User: My target is a SnoaL-like domain-containing protein from Streptosporangiales, possibly just one domain of it, and I have an 88-residue minibinder for it.

Target: MNDRHVALISAFYDALGRADFAAMERCYHPEVSFGDPIFQEVEGRDRVMRMWRIQLGVRDGLKSEYRDVTADDFTGTAHWTSRYTFHSTGREVVNEIDSLFRFEDDLIVRHHDDFDFRRWSKMALGRPHGLLFGWTPMWRKTIRDRATQQLDEMRPS

Starting binder: MNLFLEYIIDKSDEFDKETLHKFIDSYAFILAVKEYLDISDDDFRKLIDSYASKVKKAYNSGDDFDVDEVFEKFLGSDVFVKILAKYL

Computed backbone of the complex, before any changes:
């Protein structure tokens, strides 16, 4: 147990919960990288903070809780729950996220969030009829018919 | 990091919140399609690169653009239709 690193993770999530971007940034090493199932890998503290401004800016009524913070000299883990309304669909999201941290110079240098993307997409997107055309038999048929027509028009010999 | 996410992050100060929301929504939709149909990483990269190109072109035209309109054009594009047909 490294109490300093536990406090660093806790400070990050406390700051995230109040959208205190300056405080979040101070927890990060300049060379930090962040990844999750949506944002893949974002490198550099400036870019990672831009990503957080985007994510927190599009989440209406965000409430966060975190627990199970543990850390040693080199790595840390936590769990956090993100509750919000997904703006474009109006759907309620409760996302359960496992965080992995690595430290350098007593700052977060790697931050990986993991969650069940299929579960998240069902909650957030729901994908009503117009955006989920690929899920209906009619839309699938439309796509297949158009693809077949395009191949015929290209006519490779 | 793919070219679409890089563009949104690097240009984030140039877009209002509603536009950024539409970018995230459309990207999440493409990700959901990839996961549902088990689309290969290579084909996903082609989809995302094609969408990024359409977004950049629309933004650089100097006219007001609507992400929803660009996304609808992408969903009807030859690249999207041809790739998805491989998995349906």
């Amino acid at each position: 147990m490294n109490d300093r690193h536990v406090a660093l993770i806790s400070a990050f999530y406390d700051a995230l919960g109040r959208a205190d971007f300056a405080a979040m940034e101070r927890c990060y090493h300049p060379e930090v990288s962040f990844g999750d199932p949506i944002f893949q890998e974002v490198e550099g503290r400036d870019r990672v903070m831009r990503m957080w401004r985007i994510q927190l800016g599009v989440r209406d009524g965000l409430k966060s809780e975190y627990r199970d913070v543990t850390a040693d000299d080199f790595t840390g883990t936590a769990h956090w729950t993100s509750r919000y309304t997904f703006h474009s669909t109006g759907r309620e999201v409760v996302n359960e996220i496992d965080s992995l941290f690595r430290f350098e110079d007593d700052l977060i240098v790697r931050h990986h969030d993991d969650f069940d993307f299929r579960r998240w997409s069902k909650m957030a997107l729901g994908r009503p009829h117009g955006l989920l055309f690929g899920w209906t038999p009619m839309w699938r048929k439309t796509i297949r018919d158009r693809a077949t027509q395009q191949l015929d028009e290209m006519r490779p010999s | 990091m793919n070219l679409f996410l890089e563009y949104i992050i690097d240009k984030s100060d140039e877009f209002d919140k509603e536009t950024l929301h539409k970018f995230i929504d459309s990207y999440a939709f493409i990700l959901a399609v990839k996961e549902y149909l088990d689309i290969s990483d290579d084909d996903f990269r082609k989809l995302i690169d094609s969408y990024a190109s359409k977004v950049k072109k629309a933004y650089n035209s100097g006219d007001d653009f609507d992400v929803d309109e660009v996304f609808e054009k992408f969903l009807g594009s030859d690249v999207f239709v041809k790739i998805l047909a491989k998995y349906l």

What is the site like?

Expert: It combines a hydrophobic surface, including target I38, F39, I54, F117, W120 and L125, with arginines such as R47, R50, R118 and R146. The binder meets it mainly through helices 1, 2 and 5. All structures and binding changes here are computed predictions, not observations.

User: What happens with D to T at position 78 of the binder?

Expert: The change is predicted to be harmless, with no real gain. In helix 5, D78 hydrogen-bonds to target Q150, whereas threonine makes no lasting contact. That bond seems dispensable, and the starting design stays.

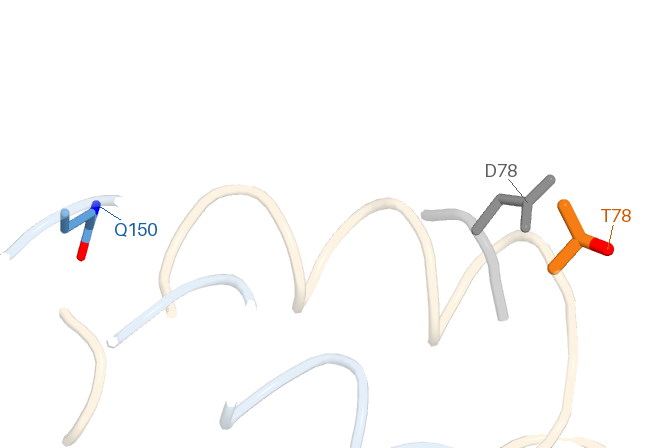
D to T at position 78 beside target Q150, with the old side chain gray, the new one orange and target residues blue. Here and below, any dashes link polar atoms that lie close in one sampled model; a bond that most other predictions lack is treated as absent in the text.

User: How about V to L at position 33 with K to R at position 82?

Expert: This candidate is predicted to bind better and becomes the best design so far. Neither residue at 33, in helix 2, has a steady target contact. In helix 5, K82 grazes target M154, and R82 grazes Q150 instead. Such faint contacts don't explain the gain, and neither change can take the credit alone.

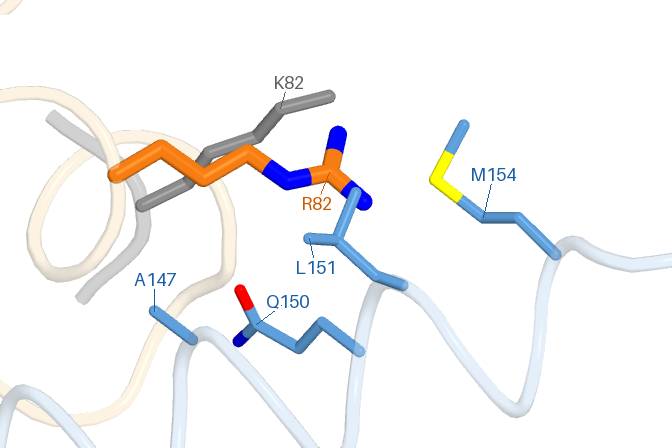
K to R at position 82, with target A147, Q150, L151 and M154.

User: Building on that, E to D at position 6 and L to Q at position 33?

Expert: Predicted binding is about the same, so neither is kept. The shorter D6 in helix 1 preserves the salt bridge to target R47, and Q33 just brushes G130 and L131. Elsewhere, binder L88 gains contact with target R140, while binder E35 loses its salt bridge to R118. Either acid appears to serve at position 6.

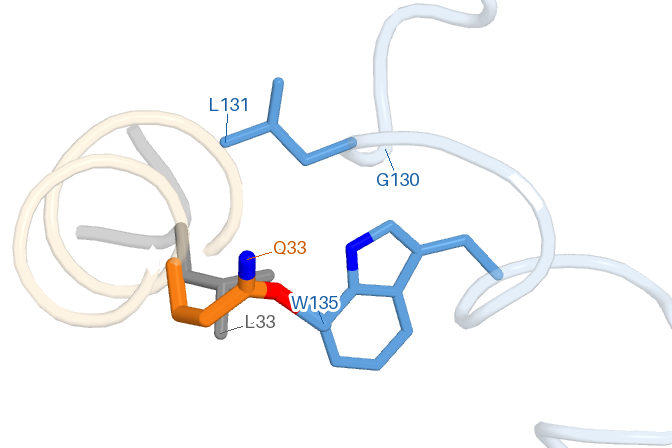
L to Q at position 33, near target G130, L131 and W135.

User: And I to W at position 9 with A to D at position 32?

Expert: Together they are predicted to destabilize the complex severely, leaving no reliable pose, and are dropped. Binder I9 nestles among target F39, V42, R47 and R50, while A32 lightly touches F117, L125 and L131. Tryptophan may be too bulky, or aspartate may be costly among hydrophobic groups, or both.

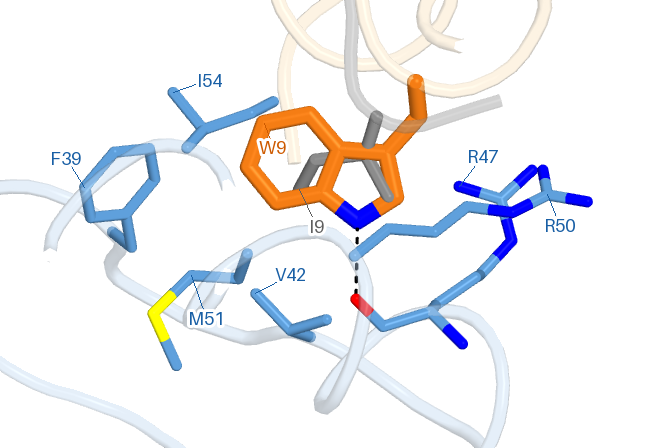
I to W at position 9, amid target F39, V42, R47, R50, M51 and I54.

User: What about E to R at position 35 and L to D at position 88?

Expert: The predicted effect is strongly negative, so the best design so far stands. In helix 2, E35 forms a salt bridge with target R118. Arginine loses it, though it still meets F117 and hydrogen-bonds to the P37 backbone. At the binder's tail, D88 trades leucine's packing on target W139 and I143 for a salt bridge to R140. The new polar contacts apparently fail to repay the losses.

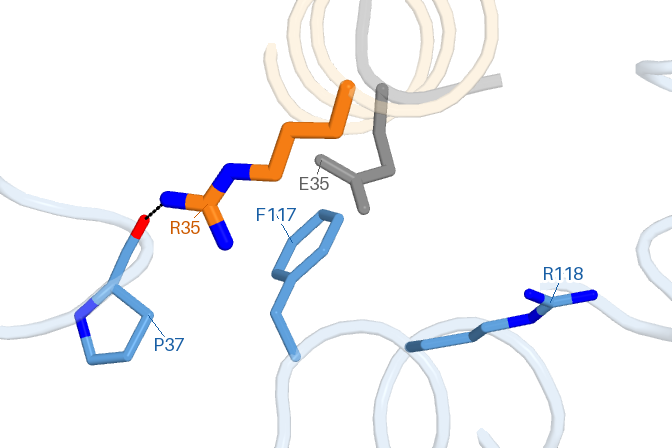
E to R at position 35, with target P37, F117 and R118.

User: What does L to I at position 31 do alone?

Expert: It is predicted to impair binding greatly and is not kept. Both residues pack from helix 2 against target I38 and F117, although binder I24 loses contact with target F39. The contacts explain little of so large a drop. Isoleucine branches closer to the backbone, which may suit the helix less well or shift its seating.

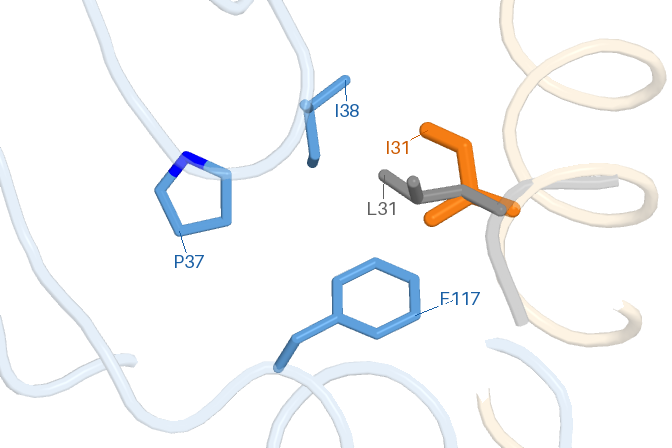
L to I at position 31, beside target P37, I38 and F117.

User: Suppose we take L to A at position 5 and R to E at position 82?

Expert: That candidate is predicted to bind worse and is set aside. In helix 1, A5 still touches target F39, but offers less hydrophobic surface than leucine. E82 gives up arginine's faint contact with Q150. Binder Y36 gains packing on target F133, while binder Y27 loses a hydrogen bond to Q40. Thinner cover over F39 is a plausible cause, though not an isolated one.

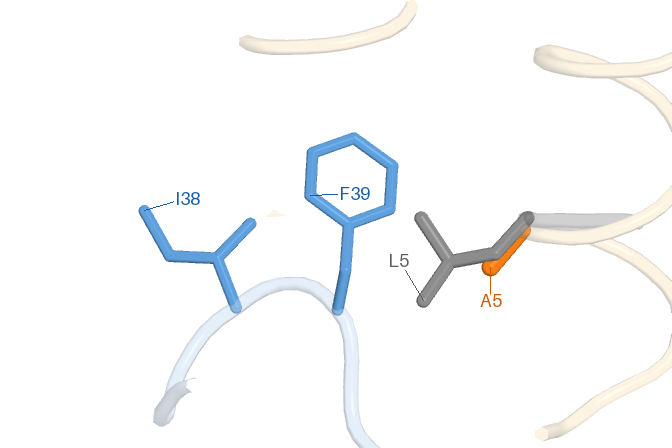
L to A at position 5, near target I38 and F39.

User: And I to K at position 9 together with L to I at position 31?

Expert: The pair is predicted to be very harmful, yields no trustworthy pose and is discarded. Lysine would bring positive charge to where I9 packs against target R47 and R50, which could be repulsive. But I31 alone already carries a large predicted penalty, so lysine's share is unknown.

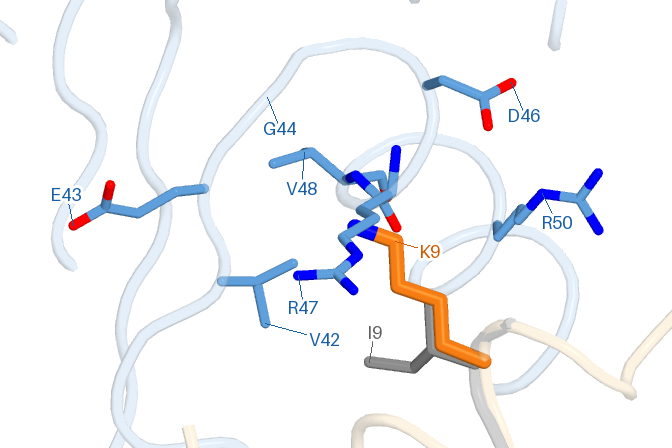
I to K at position 9, laid onto the earlier design's pose, with target V42, E43, G44, D46, R47, V48 and R50.

User: How do L to F at position 5 and D to W at position 78 fare?

Expert: They are predicted to bind far worse, and neither is retained. L5 packs on target F39 and D78 bonds to Q150, but the candidate has no dependable pose. Since threonine is tolerated at 78, added bulk at either position is a likelier cause than the lost hydrogen bond.

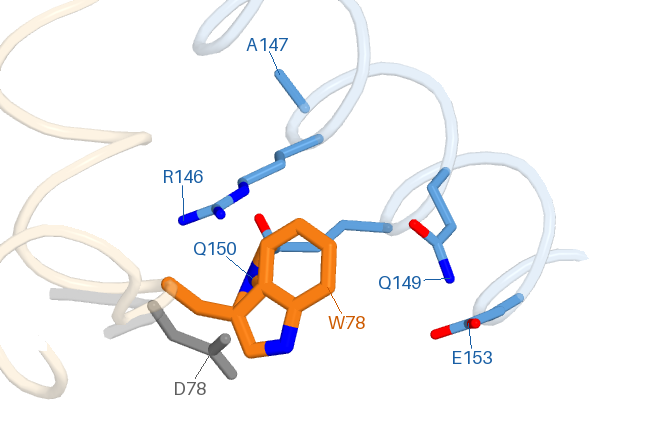
D to W at position 78, with target R146, A147, Q149, Q150 and E153.

User: What of L to Y at position 5 with L to R at position 37?

Expert: These are predicted to destabilize the complex greatly and are not adopted. No credible pose emerges. Binder L5 rests on target F39, and L37 in helix 2 only skims L132. An aromatic ring may fit poorly at 5, although each one tried there comes with another change.

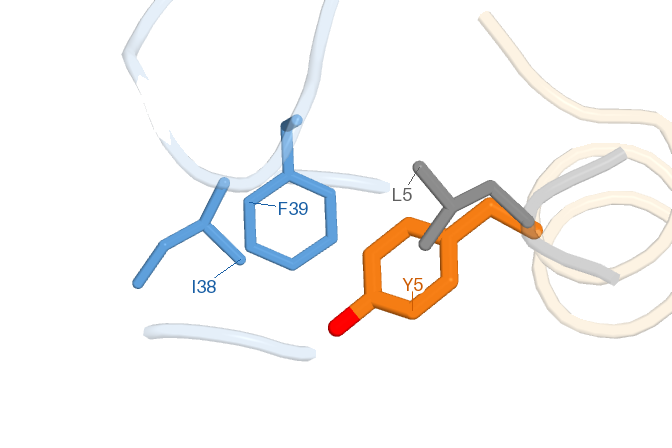
L to Y at position 5, beside target I38 and F39.

User: What about A to V at position 28?

Expert: Valine is predicted to improve binding, giving a new best design so far. From helix 2, A28 packs on target W120, and V28 reaches L125 as well. Binder I24 also gains contact with target V58, though binder D25 packs less on S88 and Y27 loses its bond to Q40. The extra methyl groups probably fill spare hydrophobic space.

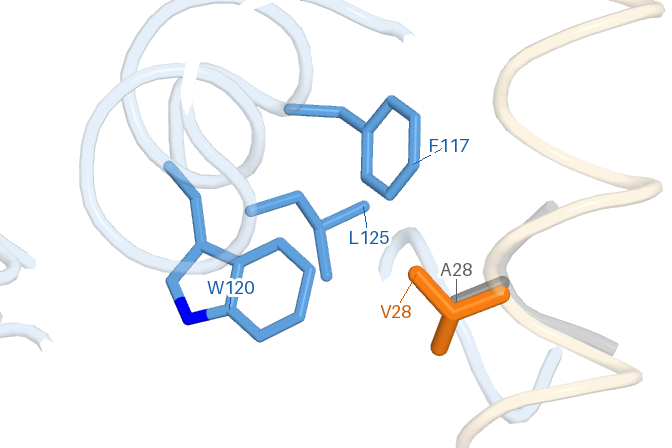
A to V at position 28, with target F117, W120 and L125.

User: From there, L to Y at position 31 and V to L at position 81?

Expert: The predicted effect is negative, so both are left behind. Y31 keeps target F117 and hydrogen-bonds to the P37 backbone, but loses leucine's packing on I38. In helix 5, L81 meets target I143 and R146 just as valine does, while binder D78 loses its bond to Q150. A poorer fit at 31 would agree with the isoleucine result, but L81 may contribute.

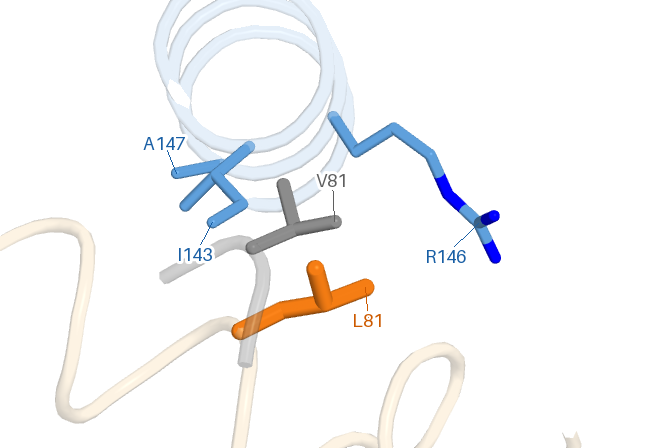
V to L at position 81, against target I143, R146 and A147.

User: And Y to L at position 27 with E to Q at position 35?

Expert: This candidate is predicted to bind much worse and is dropped. In helix 2, Y27 packs on target I38 and hydrogen-bonds to its backbone, whereas leucine has no hydroxyl and hardly reaches it. Q35 keeps F117 and bonds to the R118 backbone, but without a charge it loses the salt bridge. Either loss could matter, although that bridge also disappears in the harmless D6 and Q33 candidate.

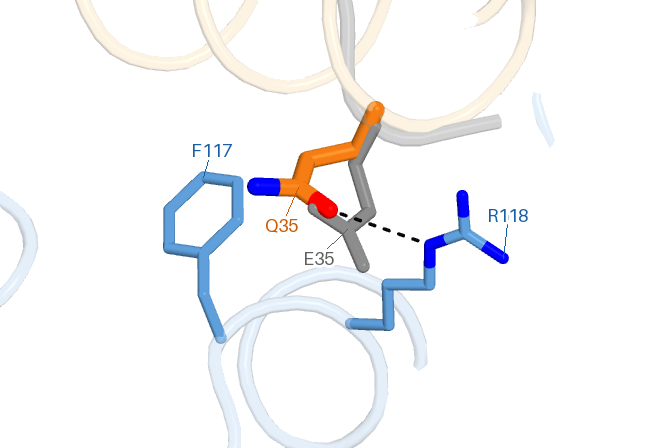
E to Q at position 35, beside target F117 and R118.

User: How about V to I at position 81 and R to D at position 82?

Expert: The predicted effect is neutral, so the best design so far is unchanged. I81 stays on target R146 and shifts from I143 to T142. Where R82 has only glancing contacts, D82 forms a salt bridge with R146 and packs on Q150. Binder D78 meanwhile loses Q150, so gains and losses may cancel.

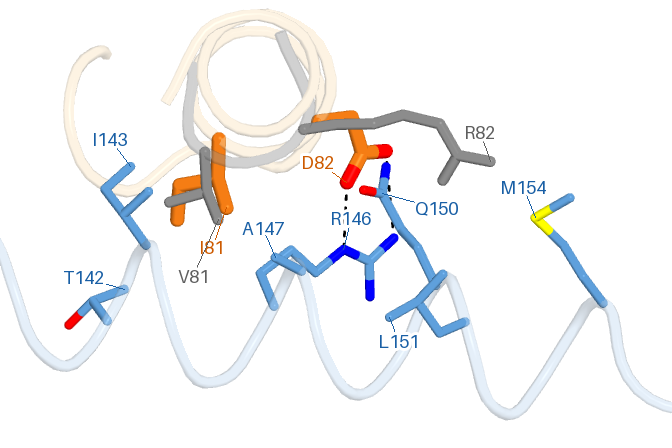
V to I at position 81 and R to D at position 82, with target T142, I143, R146, A147, Q150, L151 and M154.

User: What does K to R at position 17 do?

Expert: It is predicted to leave binding essentially unchanged and is not carried forward. In helix 2, K17 lies against target G57, and arginine hydrogen-bonds to that residue's backbone. Exposed hydrogen bonds compete with water, which may be why this one adds nothing.

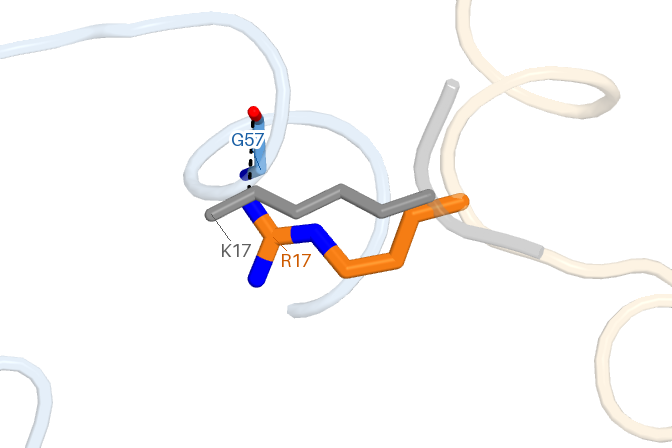
K to R at position 17, next to target G57.

User: And M to H at position 1 with L to W at position 31?

Expert: They are predicted to impair binding sharply, and both are discarded. Binder M1 packs on target E41, V42 and R47, while histidine has no stable contact. W31 keeps F117 but loses I38, and the salt bridge from binder E6 to target R47 also goes. Position 31 again seems sensitive to shape, though H1 may share the blame.

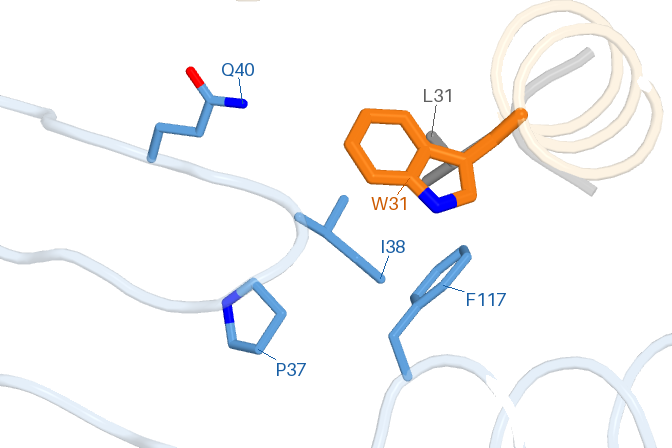
L to W at position 31, with target P37, I38, Q40 and F117.

User: What about G to K at position 76 and L to A at position 88?

Expert: This pair is predicted to be helpful and becomes the best design so far. In helix 4, K76 keeps glycine's backbone hydrogen bond to target R146. L88 packs on I143, whereas alanine only brushes I143 and R144. The contacts don't account for the gain. Lysine might steady the helix better than glycine, but neither change is tested alone.

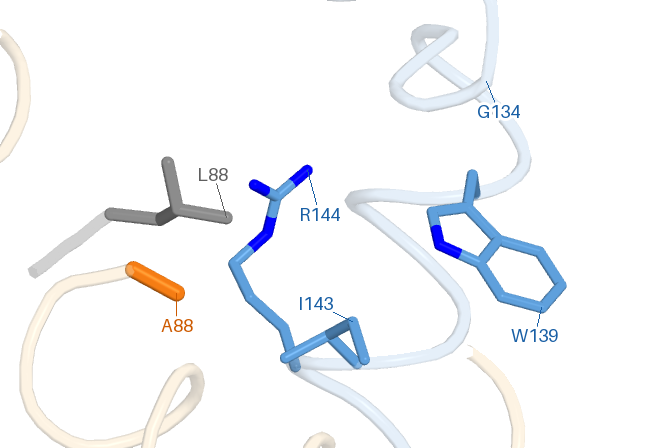
L to A at position 88, near target G134, W139, I143 and R144.

User: Which design comes out best overall?

Expert: That one, which is predicted to bind far better than the start, with a confidently modelled interface. It carries A to V at position 28, V to L at 33, G to K at 76, K to R at 82 and L to A at 88.

Final binder: MNLFLEYIIDKSDEFDKETLHKFIDSYVFILALKEYLDISDDDFRKLIDSYASKVKKAYNSGDDFDVDEVFEKFLKSDVFVRILAKYA

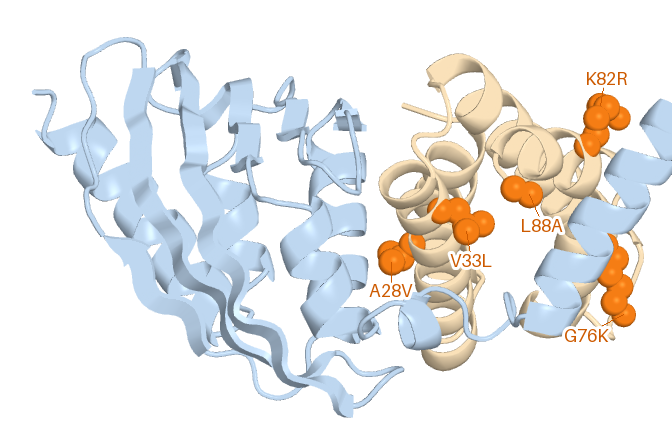
The whole final complex, with the target pale blue, the binder pale orange and side chains that differ from the start as orange spheres.

User: So what does this target want from a binder?

Expert: The predictions favor closely fitted hydrophobic side chains along helix 2. The clearest evidence supports valine at binder position 28, against target W120 and L125, and leucine at 31, against I38 and F117. Paired changes also suggest keeping Y27 for its bond to the I38 backbone, and aliphatic L5 and I9 near target F39 and V42.

Around that core, the modelled interface matches acids to the target's arginines: binder E6 and D10 with R47, D13 with R50, E35 with R118 and D78 with R146. Not all seem essential, since 78 accepts threonine. Helix 5 adds hydrophobic packing through F80 and V81, while positions 17, 33 and 82 appear more forgiving.

The predictions argue against replacing L31, even with isoleucine. Less certainly, they disfavor aromatic rings at 5 and 9, charges at 9 and 32, and loss of the acid at 35. A new hydrogen bond or salt bridge does not by itself assure better predicted binding.